Scientist: The target is a molybdenum metabolism regulator from Campylobacterales, possibly just one domain: MKLKSYLSCKTTLYREVRGKVRYYSLALYPTLFNEFLLVREFGGIKNKKPTRIIKEYFSHMEDAVFLFDRISSDKKRKGYSLLH

The starting minibinder is: SRELIIAIIKEIKKHFPEEVKDFFDIILEDIEERTPGGGRRNQNAADDDDDDDDDDGDGGQARVTTNPKAYTDEELERIVLENLTKFIIKLLLA

Predicted starting complex, target first:
Amino acid sequence: MKLKSYLSCKTTLYREVRGKVRYYSLALYPTLFNEFLLVREFGGIKNKKPTRIIKEYFSHMEDAVFLFDRISSDKKRKGYSLLH
Amino acid sequence: SRELIIAIIKEIKKHFPEEVKDFFDIILEDIEERTPGGGRRNQNAADDDDDDDDDDGDGGQARVTTNPKAYTDEELERIVLENLTKFIIKLLLA
């Protein structure tokens, strides 16, 4: 079943800082209301709660994709990676 | 009603695999955001995350570039029933 490939673009990036691992998650979702949602979540991997969850709505998918790609690239430049 | 729609979506969610439950949770939260005067927001300060090695668990970031459009109960019911049906069909065909 190919549910994930249909539903959304989601990636989680990781970085080790002073022996602790932090995560940064990016997800794009369509909505039932012809809007697109970018969800950003980050924090320490061992913490019970994320440091922050950020939700942004877009009228156009290309704007959401642009921000998704820019944030992903920025975090990779700062040392985040897929490897954990 | 809005409450009935929410209950229906929660029941449908129970029958789908874990990898799609996030989608149903997003749908439910999104419906609450579109209630006039409803929806509690978790708000933090407006900043991009510039602290690469900060792990104090108390950083703040805002924000919403546009608020989602709110709908009356009648509008929401029609939109959700139509679009949820299409969405469910696509999931079952995938």
């Amino acid at each position: 079943m190919k549910l994930k490939s249909y539903l959304s673009c989601k990636t989680t990036l990781y970085r080790e800082v002073r022996g602790k691992v932090r995560y940064y998650s990016l997800a794009l979702y369509p909505t039932l209301f012809n809007e697109f949602l970018l969800v950003r979540e980050f924090g320490g991997i061992k913490n019970k709660k994320p440091t922050r969850i950020i939700k942004e709505y877009f009228s156009h998918m290309e704007d959401a994709v642009f921000l998704f790609d820019r944030i992903s690239s920025d975090k990779k430049r700062k040392g985040y990676s897929l490897l954990h | 009603s809005r409450e009935l729609i929410i209950a229906i979506i929660k029941e449908i969610k129970k029958h789908f695999p874990e990898e799609v439950k996030d989608f149903f949770d997003i749908i439910l939260e999104d419906i609450e955001e579109r209630t006039p005067g409803g929806g509690r927001r978790n708000q933090n300060a407006a900043d991009d995350d510039d602290d690469d090695d900060d792990d104090d668990g108390d950083g703040g970031q805002a924000r919403v570039t546009t608020n989602p459009k709110a709908y009356t109960d009648e509008e929401l019911e029609r939109i959700v029933l139509e679009n949820l049906t299409k969405f469910i069909i696509k999931l079952l065909l995938a």

How does it sit?

Colleague: Its second and third helices cover the target's Leu3, Leu7, Leu32 and Phe33, while a long acidic loop reaches basic target residues. All structures and outcomes here are computed, with effects inferred by comparing predicted interfaces rather than measured.

Scientist: The first round swaps in D54N and R63H. The binder's Asp54 has no steady contact, and its Arg63 grazes the target strand from Arg52 to Glu56. What would you anticipate?

Colleague: Essentially no predicted change, so the start remains the baseline. Neither replacement holds a contact, suggesting little depended on those side chains.

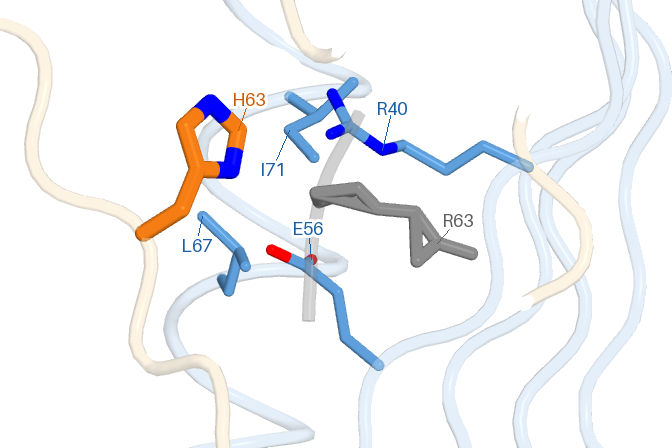
R63H with target Arg40, Glu56, Leu67 and Ile71; close-ups show old side chains gray, new ones orange and target residues blue. The close-ups each come from a single predicted structure, whose polar contacts are dashed; the discussion ignores those that don't recur across predictions.

Scientist: Is N44A with R63Q an upgrade? The binder's Asn44 rests against target Arg52.

Colleague: More of a predicted sidegrade. Ala44 loses that contact, which seems dispensable, and Gln63 only brushes target Ile53.

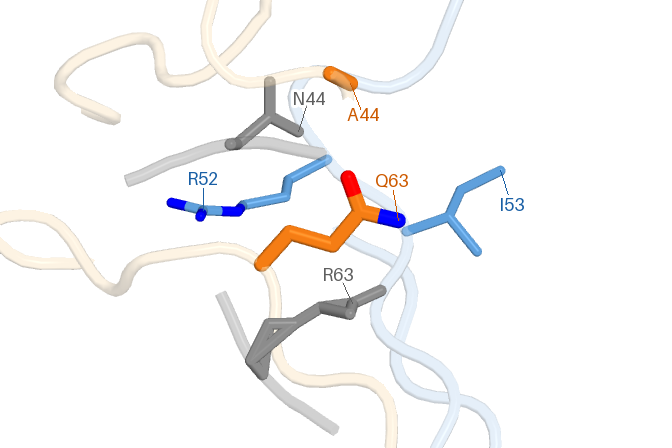
R63Q and N44A with target Arg52 and Ile53.

Scientist: Is the D30L and G59Q variant a stronger binder? Its original Asp30 touches target Thr31 and Phe33 and hydrogen-bonds to Tyr57, while Gly59 has no steady partner.

Colleague: No, it's predicted to be far weaker, with no reliable placement. Leucine cannot make that hydrogen bond, a plausible cause, though losing glycine's flexibility could contribute.

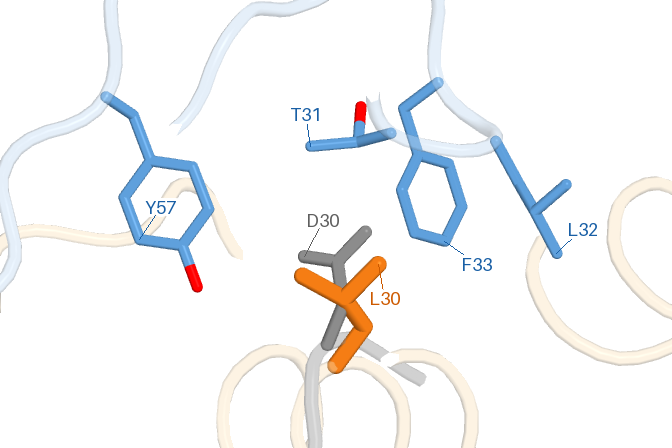
D30L with target Thr31, Leu32, Phe33 and Tyr57.

Scientist: What would you expect from N44Y and D52E? Besides Asn44's contact, the binder has a salt bridge from Asp52 to target Lys78.

Colleague: About the same predicted binding. The pose moves and neither new residue finds a steady partner, so that bridge looks expendable.

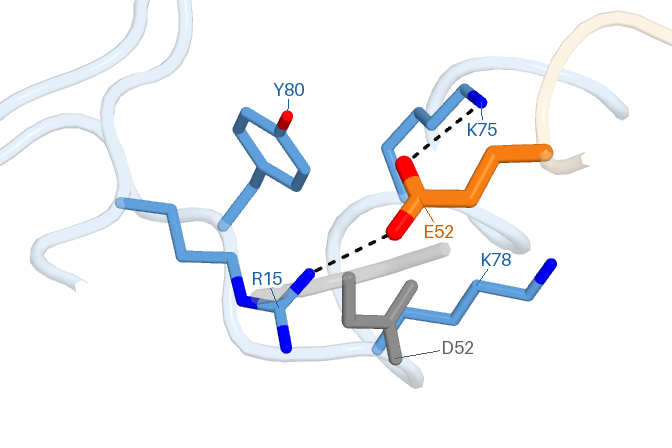
D52E with target Arg15, Lys75, Lys78 and Tyr80.

Scientist: Are N83I and F87I an upgrade? The binder's Asn83 hydrogen-bonds to the backbone of target Leu32, and its Phe87 meets target Leu7.

Colleague: No, a large predicted downgrade, leaving the pose uncertain. Isoleucine offers neither an amide for that bond nor a broad ring, and either loss could matter.

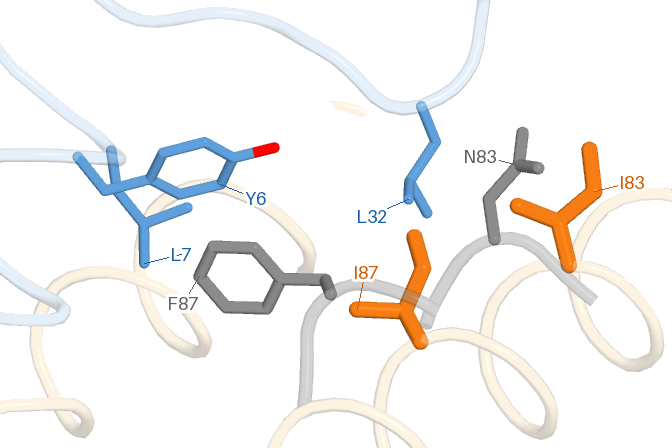
N83I and F87I with target Tyr6, Leu7 and Leu32.

Scientist: Do P68L and L84R make a stronger binder? Its Pro68 lies against target Tyr57, and its Leu84 against target Leu32.

Colleague: A much weaker one, in the prediction, without a dependable pose. Arginine probably suits that greasy spot poorly, but removing proline may also loosen the loop.

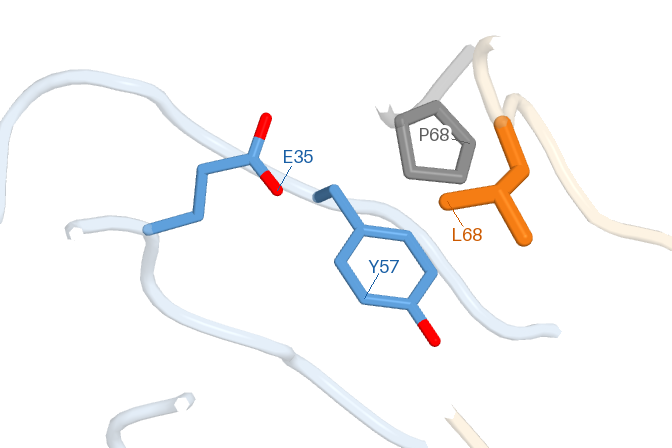
P68L with target Glu35 and Tyr57.

Scientist: What about A62S and V64A? The binder's Ala62 has no steady contact, and its Val64 skims target Lys55 and Glu56.

Colleague: Essentially no computed change. In a shifted pose, Ala64 meets target Glu56 and Phe58, and binder Thr65 gains a backbone bond to target Tyr57. Binder Asp30 leaves target Thr31, so gains and losses may cancel.

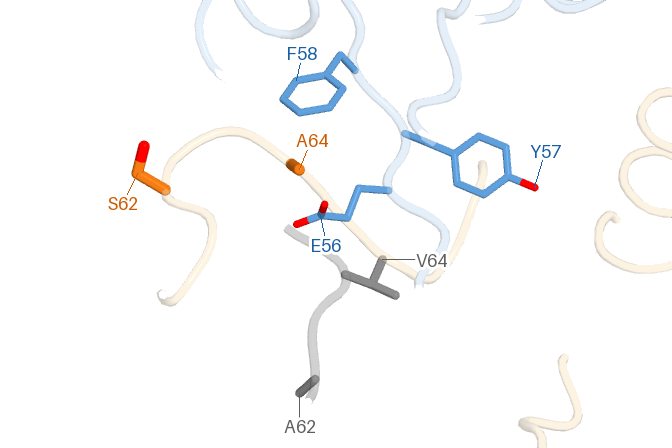
V64A and A62S with target Glu56, Tyr57 and Phe58.

Scientist: Is R34W with A94G an upgrade? The binder's Arg34 touches target Phe33 and pairs with Glu35, while its Ala94 grazes target Leu3.

Colleague: No, a predicted downgrade, with no settled pose. Tryptophan cannot keep the salt bridge, which seems the likelier cause, although the swaps aren't separated.

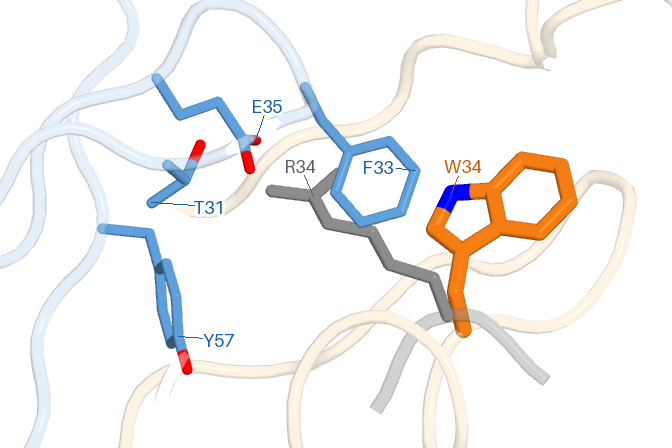
R34W with target Thr31, Phe33, Glu35 and Tyr57.

Scientist: Is the I27K and D58G variant stronger? The binder's Ile27 sits against target Leu32, and its Asp58 brushes target Thr51.

Colleague: It's modelled as far weaker and cannot be placed reliably. I suspect the charge beside Leu32, since Asp58 contributed little contact.

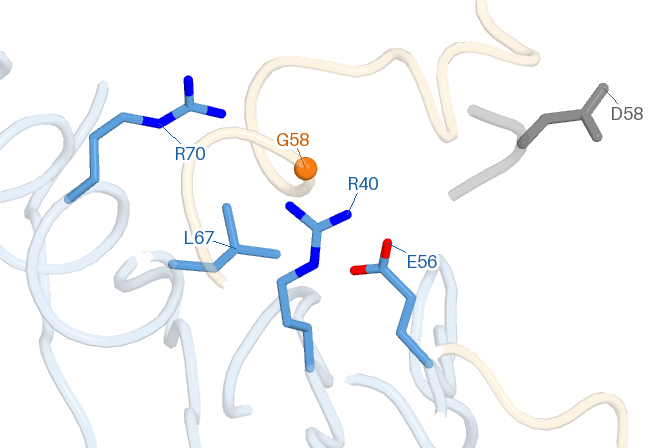
D58G with target Arg40, Glu56, Leu67 and Arg70, the variant overlaid on the baseline pose.

Scientist: What would you anticipate from D30N and L84S, at the binder positions facing target Tyr57 and Leu32?

Colleague: A steep predicted decline, with the pose in doubt. Asparagine keeps aspartate's shape without its charge, and serine removes hydrophobic bulk. Either could be responsible.

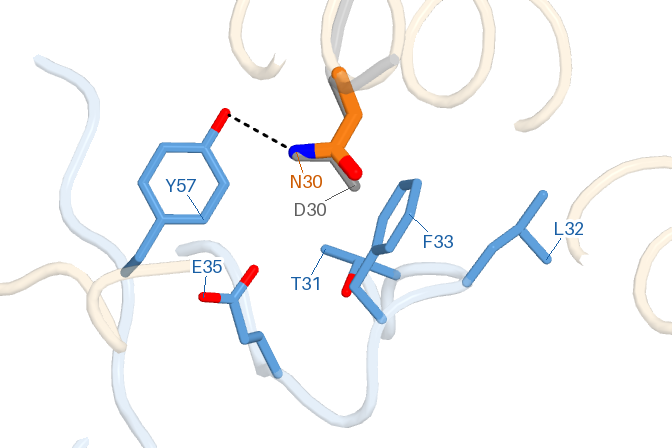
D30N with target Thr31, Leu32, Phe33, Glu35 and Tyr57.

Scientist: Are D53P and F87M an upgrade? The binder's Asp53 skims target Arg15, and its Phe87 contacts target Leu7.

Colleague: A sidegrade, by prediction. The pose shifts, Pro53 has no steady partner, and Met87 just reaches target Leu32. The ring appears optional, which casts more suspicion on N83I earlier, though isoleucine might simply fit worse than methionine.

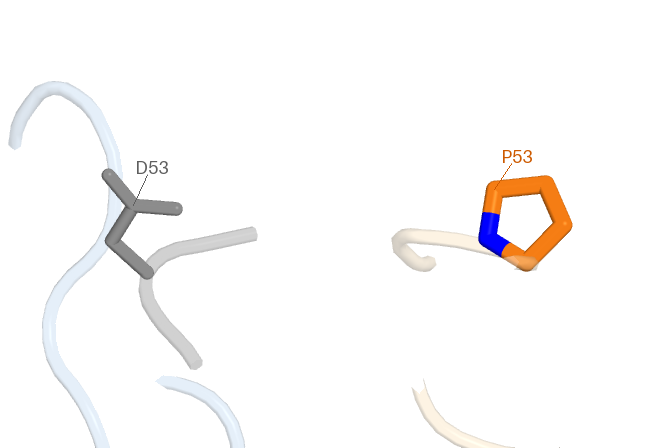
D53P, with no target residue close enough to draw.

Scientist: Do D55Q and V80F bind more strongly? The binder's Asp55 pairs with target Arg22, and its Val80 touches target Leu32 and Phe33.

Colleague: They're expected to bind about as well. Gln55 loses the bridge, while Phe80 keeps both neighbours, so a larger hydrophobic group apparently fits. The starting design is still the baseline.

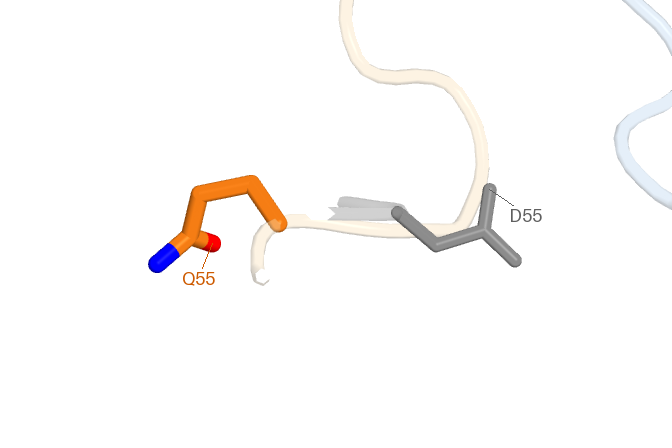
D55Q, with no target residue within drawing range.

Scientist: What would F23L and D30W do? The binder's Phe23 spans target Leu7, Tyr29 and Pro30, and its Asp30 bonds to target Tyr57.

Colleague: Predicted binding falls sharply, and no trustworthy pose emerges. Leucine covers less surface, and tryptophan may crowd the site. Every Asp30 replacement has fared badly, though always alongside another swap.

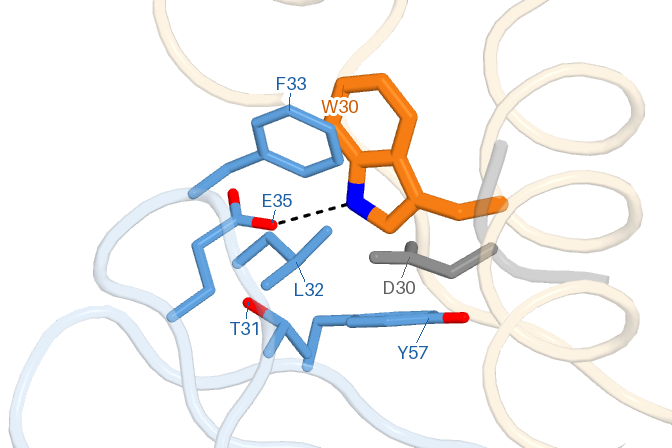
D30W with target Thr31, Leu32, Phe33, Glu35 and Tyr57.

Scientist: Is E29Q with E33A an upgrade? The binder's Glu29 forms a salt bridge with target Lys55, and its Glu33 grazes target Tyr57.

Colleague: Yes, a large predicted upgrade, and it becomes the baseline. Gln29 hydrogen-bonds to Lys55, and Ala33 still grazes Tyr57. Binder Asp22 gains a hydrogen bond to target Tyr29, and binder Phe23 reaches target Leu3, though Asp30 leaves target Phe33. Shedding two charges near Asp30 may let the helix seat better, but neither swap can take sole credit.

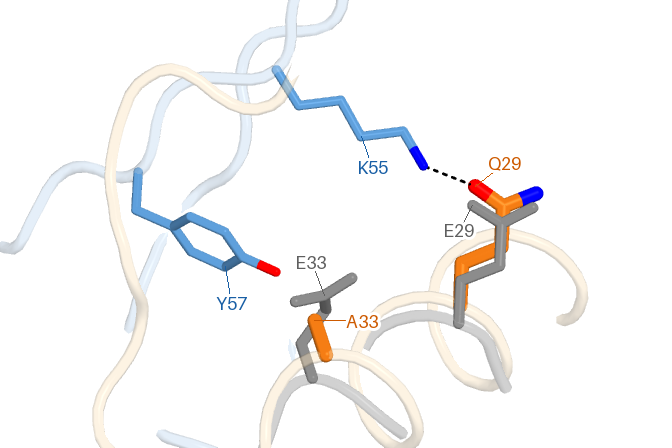
E29Q and E33A with target Lys55 and Tyr57.

Scientist: Does adding I26V and Q61D strengthen binding? The binder's Ile26 contacts target Tyr29, and its Gln61 brushes target Arg52.

Colleague: It's predicted to bind about as well, so neither is kept. Val26 preserves the contact, probably because it is similarly hydrophobic, and Asp61 only skims the target strand.

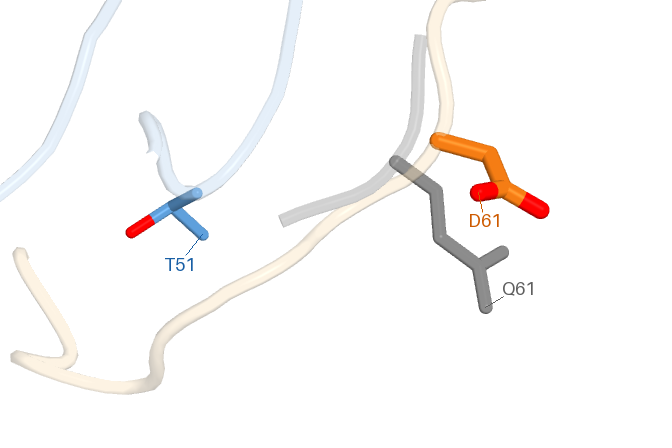
Q61D with target Thr51.

Scientist: What would you expect from R63I and K90M? The binder's Arg63 now grazes target Lys55, and its Lys90 grazes target Met1.

Colleague: A predicted improvement, and both join the baseline. The pose shifts, with Ile63 against target Arg52 and making backbone hydrogen bonds to Ile53 and Lys55. Isoleucine favors strand geometry, which may explain why histidine and glutamine gave no such pairing. Met90 nestles among target Lys2, Leu3 and Tyr6, and binder Asp49 gains contacts too, so the credit can't be divided.

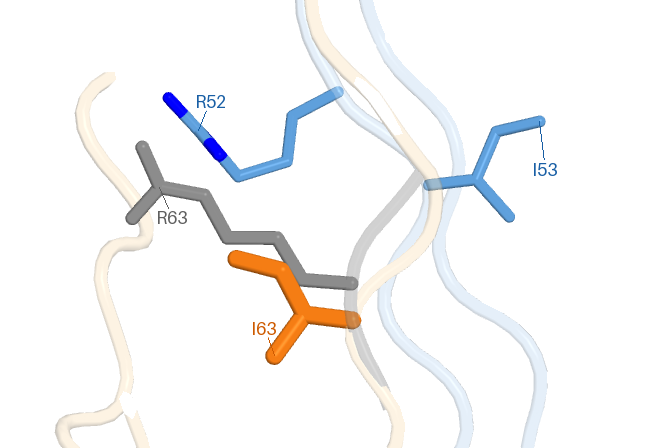
R63I with target Arg52 and Ile53.

Scientist: Are D49L and V80Y an upgrade? The binder's Asp49 hydrogen-bonds to target Tyr24 and pairs with Arg40 and Lys75, while its Val80 touches target Leu32 and Phe33.

Colleague: No, a large predicted downgrade. Leu49 moves to target Arg52 and Ile54. Binder Asp50 takes over Tyr24 and Arg40, but binder Asp51 loses its bridges to target Lys75 and Lys78. Tyr80 keeps only Leu32. Since phenylalanine was tolerated there on the earlier baseline, the disrupted charge network or the added hydroxyl seems likelier than bulk.

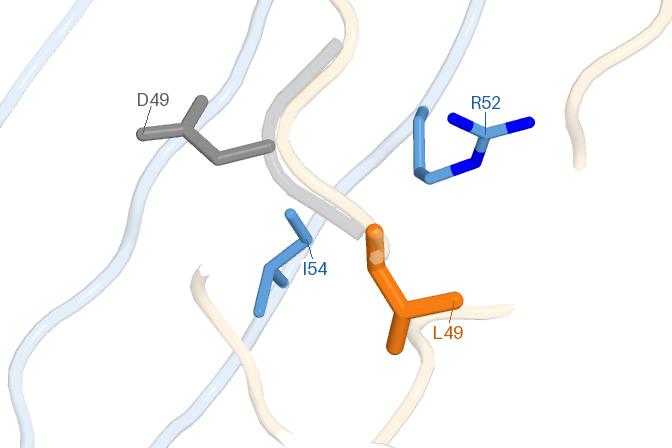
D49L with target Arg52 and Ile54.

Scientist: Which design comes out best?

Colleague: The one carrying E29Q, E33A, R63I and K90M, predicted to be far better than the start, with a confidently modelled interface: SRELIIAIIKEIKKHFPEEVKDFFDIILQDIEARTPGGGRRNQNAADDDDDDDDDDGDGGQAIVTTNPKAYTDEELERIVLENLTKFIIMLLLA

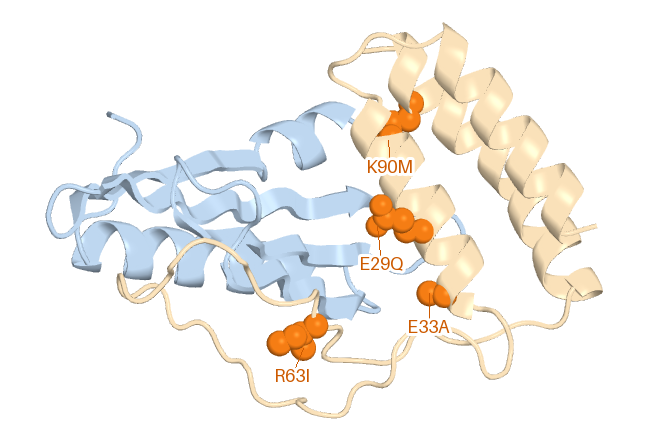
The final complex, with the target pale blue, the binder pale orange and changed side chains as orange spheres.

Scientist: So what does this target want?

Colleague: The predictions favor hydrophobic cover for its Leu32 and Phe33, from binder positions such as 27, 80 and 84, and for its Leu3 and Tyr6, from Phe23 and Met90. They favor keeping the binder's polar anchors, Asp30, Arg34 and Asn83, with neutral residues at 29 and 33. In the binder loop, they favor a strand-forming residue at 63 and acids at 49 and 51 facing the target's basic patch, whereas the starting bridges from 52 and 55 seem optional. They argue against replacing those anchors or putting charged or polar side chains into the hydrophobic cover around target Leu32. Because the swaps came in pairs, each single-position preference remains an inference.